# Mutations at the interface between a minibinder and a NifU-related protein

A tyrosine on a helix near the N terminus of the target, the NifU-related protein from Candidatus Mycoplasma haematominutum, was contacted by two helices of a 63-residue minibinder. Another tyrosine, a histidine and a phenylalanine lay nearby, making the site strongly aromatic.

Target sequence: MYLYHFLVYNLARMTKYFIDDPSFAKMKPFKNPNCEDEMKIIVKSNSMRVEGIKVQCKGCALMKASINAVCLEIEDKPLRQAISIINNYLDMLNGLQYHEILLSENLRIMNLFQDSAHRMECILLGAESMKKVLTHGGS

Starting binder sequence: NMTPPDRLFLAMVTKSSQEKLSPEIKKRLIDGLEDLVKIAKKDKDDALEFFSSDLLDAVRKAN

Predicted starting complex, target first:
Amino acid sequence: MYLYHFLVYNLARMTKYFIDDPSFAKMKPFKNPNCEDEMKIIVKSNSMRVEGIKVQCKGCALMKASINAVCLEIEDKPLRQAISIINNYLDMLNGLQYHEILLSENLRIMNLFQDSAHRMECILLGAESMKKVLTHGGS
Amino acid sequence: NMTPPDRLFLAMVTKSSQEKLSPEIKKRLIDGLEDLVKIAKKDKDDALEFFSSDLLDAVRKAN
């Protein structure tokens, strides 16, 4: 069934987290090798919770859908819980054992679109980038 | 609020999700999705272009 195309389309065009910030200009983007996909992420770390997510990216619609799905799931979560969610999502995407019941529908449906190495790289970029930001405190 | 292209894409997704696609329904879906891809390209709507193109390819391959 193809109903997922509309769900992922809506995720790709969501702008809630695509908030400009002057500090993006000074940041080094996260990139996939040999493609134009780029991502910059700011998380407000005033506590041990994921707050104030701002994303600047350019690249494919699938990459945008993936990072938006991640942001929806981890926003306002304790930092350790957010990292656990992202690791479980990455495990699913990489074909490893994962806990399906612990992933939201928005995250689970991304697995249906990684039918090539290029699409896999697009889907992975946002989750990998967010994990780095959360584990390194945005340093 | 959904734009006219958004409503058309949802209609195409809904019809394509039916358990069986007759040859006539398949042709109508292909024609409609081809038009959506043209609209998306004209409007520089990257998300609509990507997902309407992906659905078009899947419908073309369906039996």

In the starting design, binder helix 1 lay against target Tyr2, Leu3, His5, Phe6 and Tyr9 and formed a salt bridge with target Arg13. Helix 3 shared much of this surface and extended to target Ala61, Leu62, Phe113 and Arg119.

Each mutant was built from and compared with the template, the best design at that point. All structures, and all gains, losses and neutral effects, were computational estimates rather than measurements. Target residues are labelled as such throughout, and all others belong to the binder.

## Helix 1 and its neighbours at the aromatic surface

The first mutant combined D6T and F50I. Asp6 had formed a hydrogen bond with target Tyr9 and the salt bridge with target Arg13, while Phe50 had rested on target Ala61 and Leu62. The pair was predicted to be highly damaging. No reliable binding arrangement emerged, and either mutation could have been responsible.

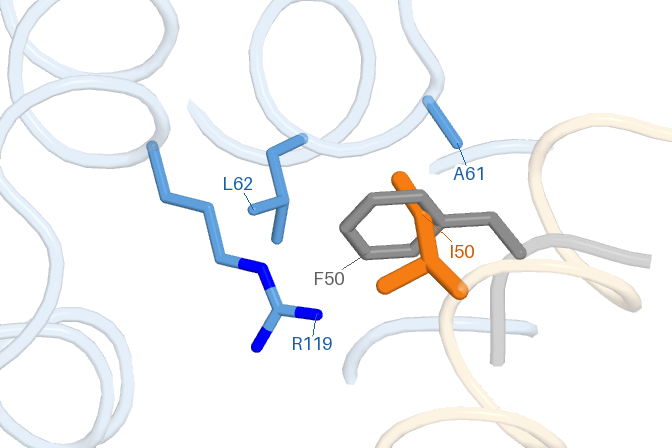
F50I near target Ala61, Leu62 and Arg119, with the old side chain in gray, the new one in orange and target residues in blue. Each close-up shows one of several predicted models, with close polar atoms joined by dashes; some don't hold up in repeat predictions, and the text doesn't count them.

L10I and D45Y replaced a leucine lying against target Phe6 and a loop aspartate that grazed target Tyr9. Together they were expected to reduce affinity sharply. The binder could not be placed with confidence, so the cause remained open.

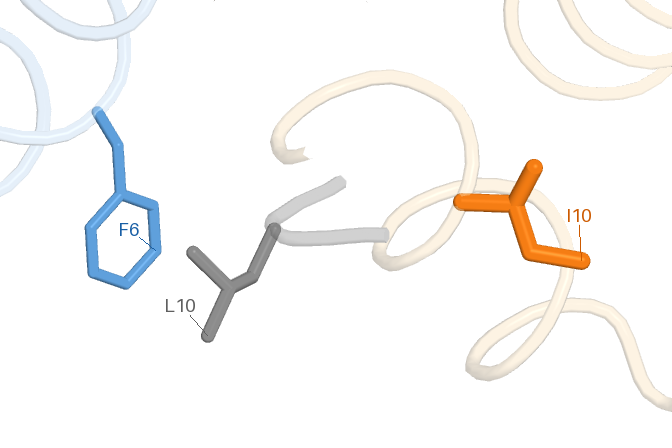
L10I beside target Phe6, with the mutant laid onto the earlier design's pose.

F9K replaced a ring that had contacted target His5, Phe6 and Tyr9. It was predicted to be highly advantageous, and this mutant became the template. Lys9 lay against target Phe6 alone, and the binder shifted: Pro5 and Leu8 met target Tyr9, Met12 reached target Tyr2, and Asp6 lost its interactions with target Tyr9 and Arg13. A flexible side chain with a water-seeking tip may have let helix 1 settle more favorably against the target's rings.

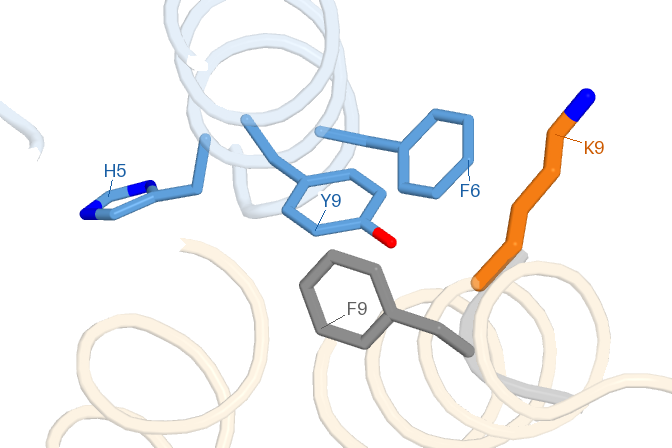
F9K with target His5, Phe6 and Tyr9.

K9W exchanged that lysine, in contact with target Phe6, for tryptophan. A large reduction in affinity was expected, and the modelled complex was uncertain. The bulky indole probably did not fit the shifted arrangement.

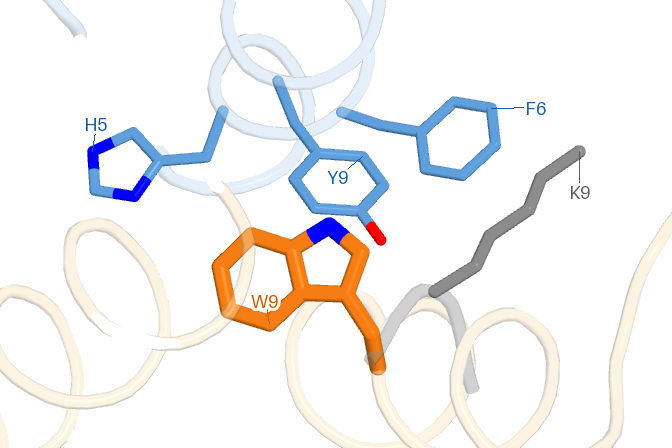
K9W with target His5, Phe6 and Tyr9.

K9L put leucine at the same position beside target Phe6. This was also predicted to be highly damaging. Leu9 touched target Phe6 and Tyr9, and the binder moved again: Asp6 recovered its hydrogen bond, while Pro5, Leu8 and Met12 lost the contacts gained with F9K. A hydrophobic residue here appeared to favor something like the starting arrangement.

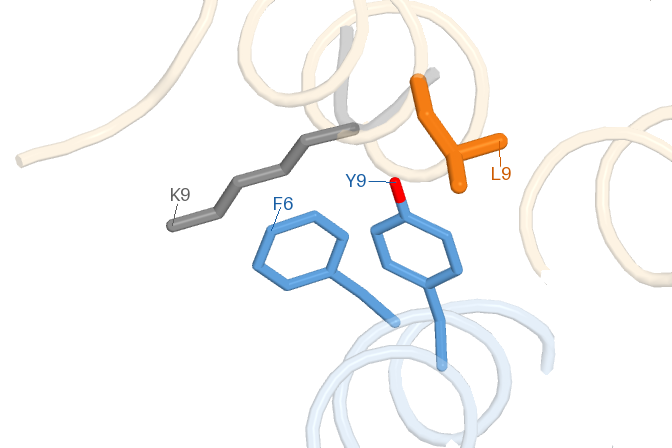
K9L with target Phe6 and Tyr9.

P5T and K15M changed opposite ends of helix 1, where Pro5 had touched target Tyr9 and Lys15 had touched target Tyr2. The pair was expected to enhance affinity, and both mutations were carried forward. Thr5 contacted target Phe6 and Tyr9, hydrogen bonding to the latter, and Met15 stayed against target Tyr2. Ser16 traded its packing against target Tyr2 for a hydrogen bond to that residue's backbone, and Asp45 gained a salt bridge with target Arg13. The new hydroxyl and the less polar methionine could each have helped, but their effects were not separated.

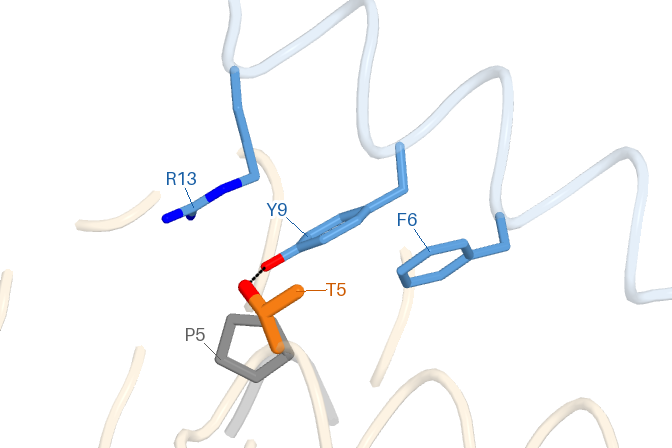
P5T with target Phe6, Tyr9 and Arg13.

## The face formed by helices 1 and 3

M12S and L55I altered a methionine that had spanned target Tyr2, His5 and Phe6 and a leucine next to target Tyr2. The mutant was predicted to be severely damaging. Ser12 reached only target Tyr2, hydrogen bonding to its backbone, and Ile55 hardly touched that residue. A salt bridge between Asp46 and target Lys64 also disappeared. New contacts by Leu8, Phe51 and Asp54 apparently could not offset these losses.

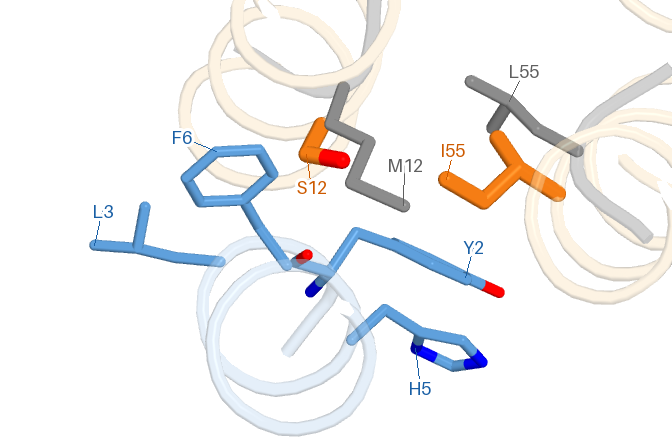
M12S and L55I with target Tyr2, Leu3, His5 and Phe6.

On helix 3, L48Y was paired with F51L. Leu48 had contacted target Tyr9, and Phe51 had contacted target His5, Val8 and Tyr9. Affinity was expected to be greatly reduced. No dependable model of the complex resulted, although crowding at position 48 and loss of the ring at position 51 were both plausible causes.

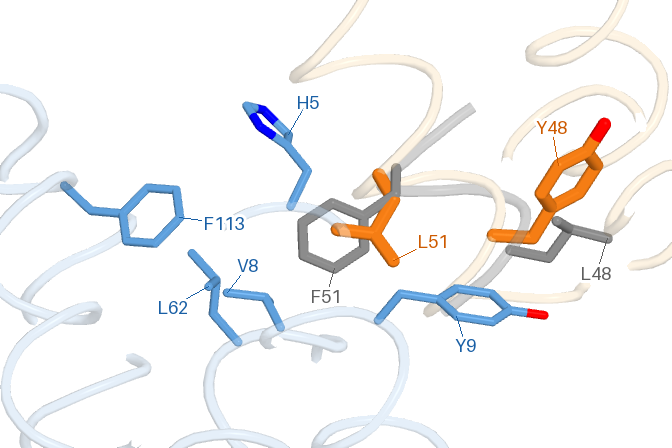
F51L and L48Y with target His5, Val8, Tyr9, Leu62 and Phe113.

K9N and F50H replaced the lysine on target Phe6 and the ring on target Ala61 and Leu62. This combination was predicted to be highly damaging, and the binder's position became uncertain. Both mutations reduced the nonpolar surface available for packing, which may have mattered at either site.

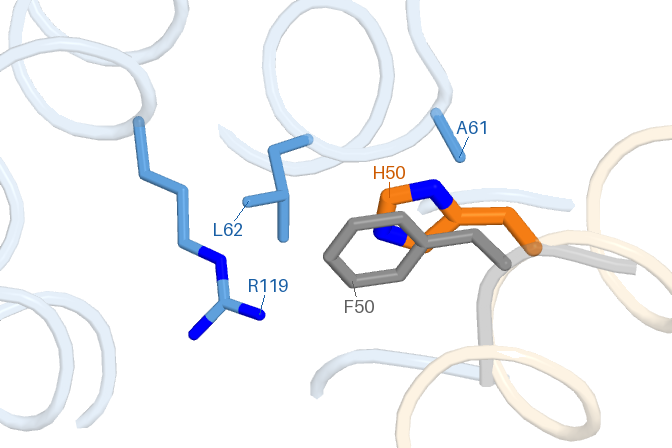
F50H with target Ala61, Leu62 and Arg119.

A58V enlarged a side chain that had only brushed target Tyr2. It was expected to reduce affinity. Val58 made the same marginal contact, so the contacts offered no explanation, though valine's lower preference for helices may have contributed.

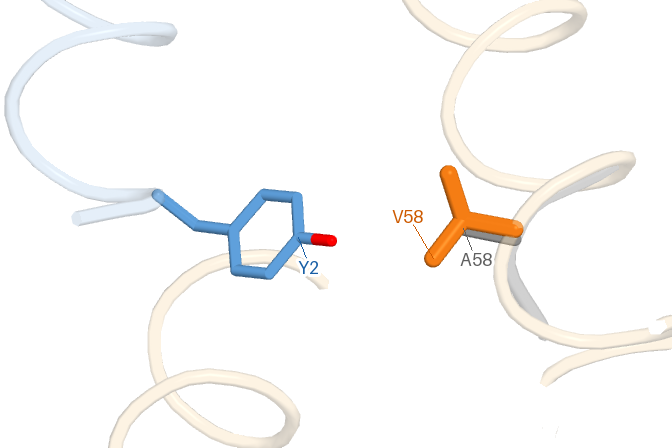
A58V beside target Tyr2.

M12R introduced arginine where methionine had lain across target Tyr2, His5 and Phe6. The mutation was predicted to be severely damaging, and no clear binding mode was found. A charged group was probably costly to accommodate among these rings.

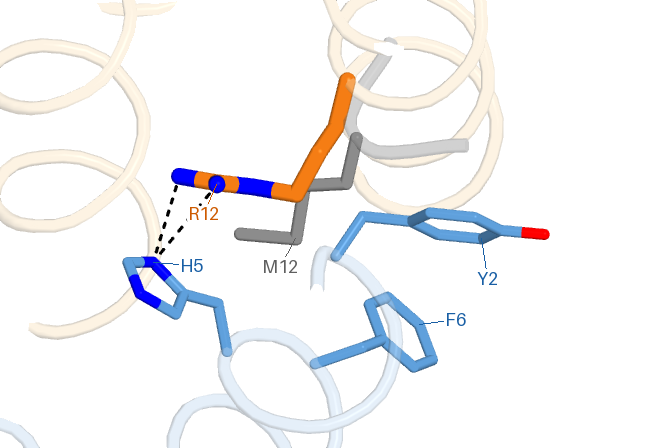
M12R with target Tyr2, His5 and Phe6.

L8V shortened a side chain resting on target Tyr9. The expected reduction in affinity was large. Val8 still touched that tyrosine, but Leu48 no longer did, suggesting that the longer leucine helped both helices meet the ring together.

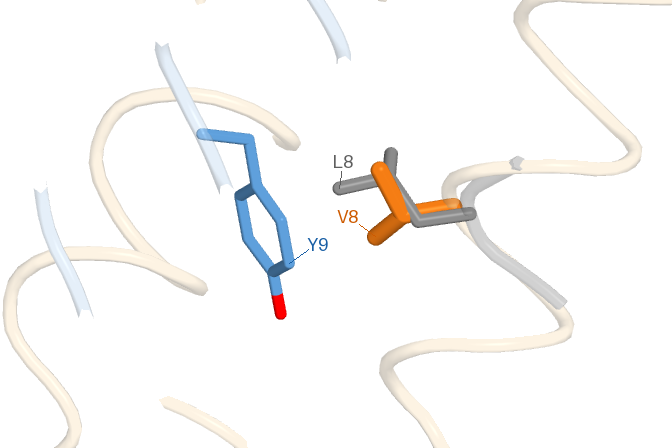
L8V beside target Tyr9.

M12Y substituted tyrosine for the methionine contacting target Tyr2, His5 and Phe6. It was predicted to be advantageous and was retained in the template. Tyr12 kept the same partners, and Phe50 gained contact with target Arg119. A broad, uncharged ring probably suited this aromatic patch, consistent with the poor predictions for arginine and for the mutant containing serine.

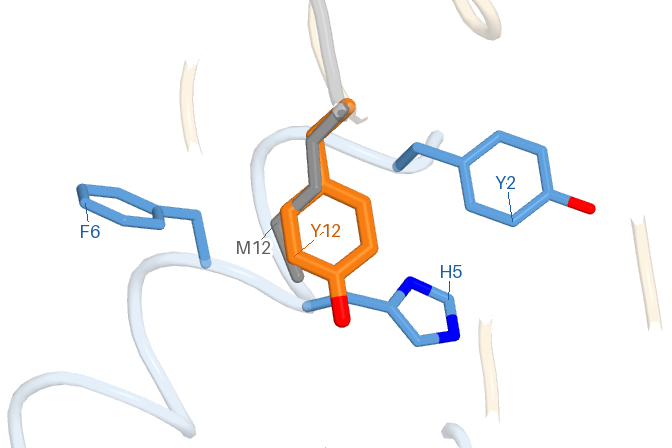
M12Y with target Tyr2, His5 and Phe6.

## Positions around target Leu3, Phe113 and Arg119, and beyond the contact face

V13T replaced a valine at the edge of target Leu3 with the similarly shaped threonine. The mutation was predicted to be tolerated, with no clear gain, and was not adopted. Thr13 remained peripheral, and Ser16 lost its hydrogen bond to the backbone of target Tyr2 without evident cost.

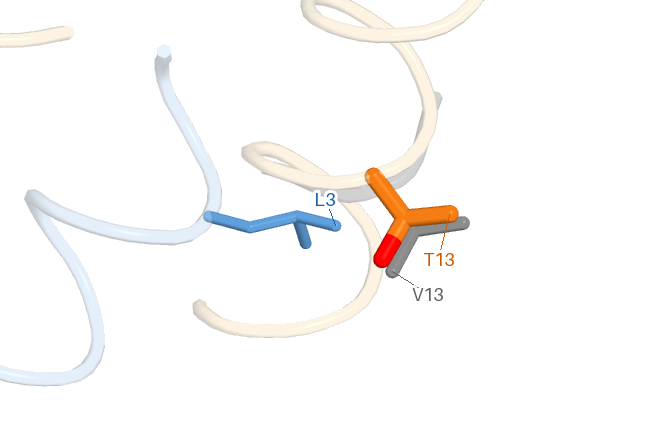
V13T beside target Leu3.

K38R changed a helix 2 residue that had no persistent contact with the target. Affinity was expected to stay about the same, and the template kept its lysine. Arg38 preserved the charge and also stayed clear of the target, which likely explained the neutral result.

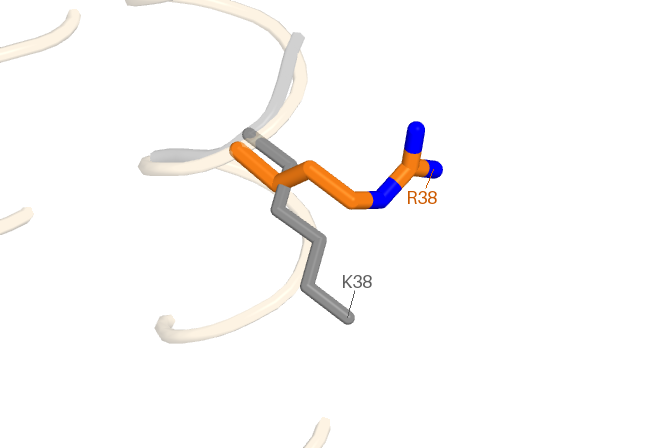
K38R, with no target residue close enough to be drawn.

D57E lengthened an acidic helix 3 residue that lacked a stable partner on the target. It was predicted to be tolerated but brought no advantage and was not kept. Glu57 just reached target Arg119, apparently too lightly to matter.

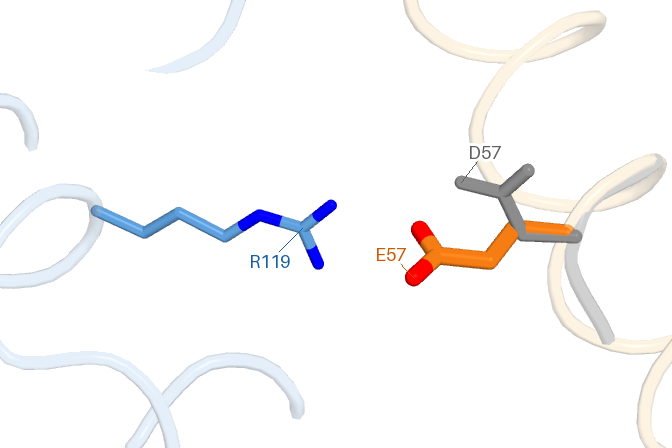
D57E beside target Arg119.

F51L, now made alone, replaced the ring contacting target Val8, Tyr9 and Phe113. It was expected to reduce affinity greatly, and the complex could not be modelled reliably. Leucine probably lacked the reach and flat surface to span these residues. This mutation alone could therefore have accounted for the earlier result with L48Y.

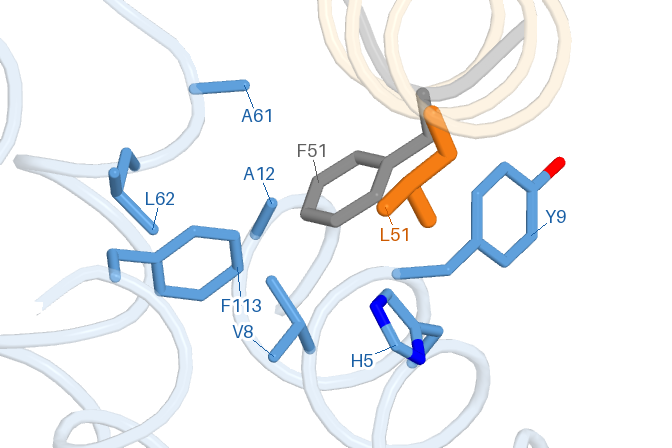
F51L with surrounding target residues, including Val8, Tyr9 and Phe113.

F50E placed glutamate where the ring had touched target Ala61, Leu62, Phe113 and Arg119. The change was predicted to be damaging. Glu50 retained only target Ala61, adding a hydrogen bond to its backbone, and Phe51 exchanged contact with target Phe113 for target Ala61. The hydrogen bond seemingly did not repay the lost packing.

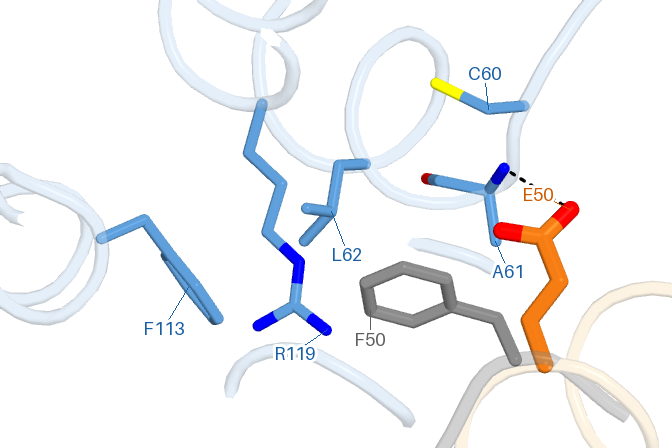
F50E with target Cys60, Ala61, Leu62, Phe113 and Arg119.

V13T was then combined with E19K. Val13 had skimmed target Leu3, and Glu19, in a loop, had no lasting contact with the target. The pair was predicted to be tolerated without benefit, leaving the template unchanged. Thr13 stayed marginal and Lys19 found no steady partner, so the charge reversal probably had little to act on.

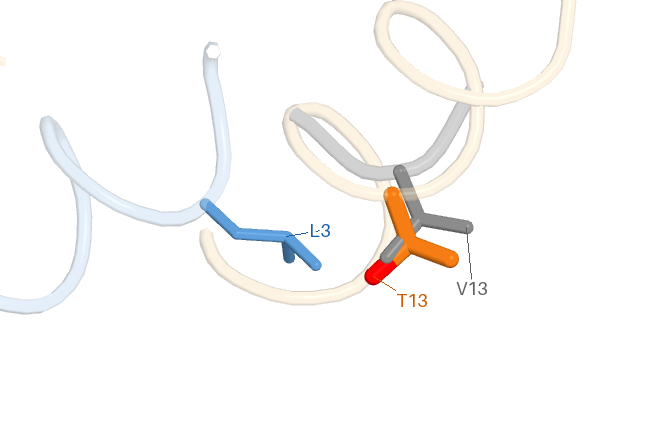
V13T next to target Leu3.

## The resulting interface

The best design carried P5T, F9K, M12Y and K15M. Together these mutations were expected to enhance affinity greatly over the starting design, and the interface was modelled with confidence.

Final binder sequence: NMTPTDRLKLAYVTMSSQEKLSPEIKKRLIDGLEDLVKIAKKDKDDALEFFSSDLLDAVRKAN

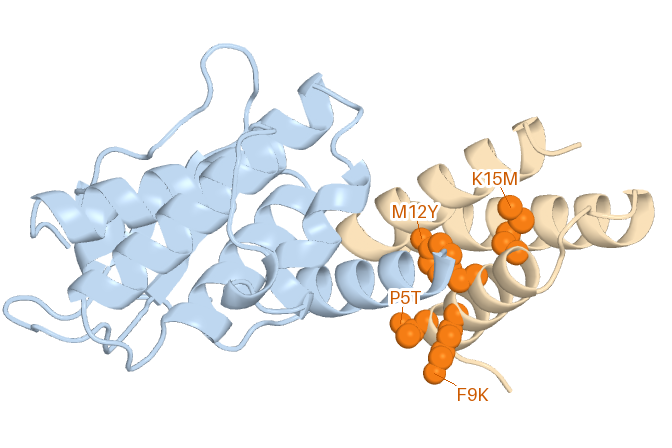
The whole final complex, with the target in pale blue, the binder in pale orange and side chains that differ from the start as orange spheres.

The predictions favored a binder that covered target Tyr2, His5, Phe6 and Tyr9 with two helices. On helix 1, they favored lysine at position 9 against target Phe6, leucine at 8 against target Tyr9, and a large uncharged residue at 12, where tyrosine was the best tested. Thr5 and Met15 were favored as a pair. On helix 3, phenylalanine was preferred at both 50 and 51, linking the target's aromatic helix to its Ala61, Leu62 and Phe113. Salt bridges from Asp45 to target Arg13 and from Asp54 to target Arg119 accompanied this packing, though neither was tested alone.

The predictions argued against phenylalanine, leucine or tryptophan at binder position 9, arginine at 12, valine at 8 or 58, glutamate at 50 and leucine at 51. Mutants that gave up broad packing for a hydrogen bond to the target's backbone were also disfavored, while the mutations tested at peripheral positions 13, 19, 38 and 57 made little predicted difference.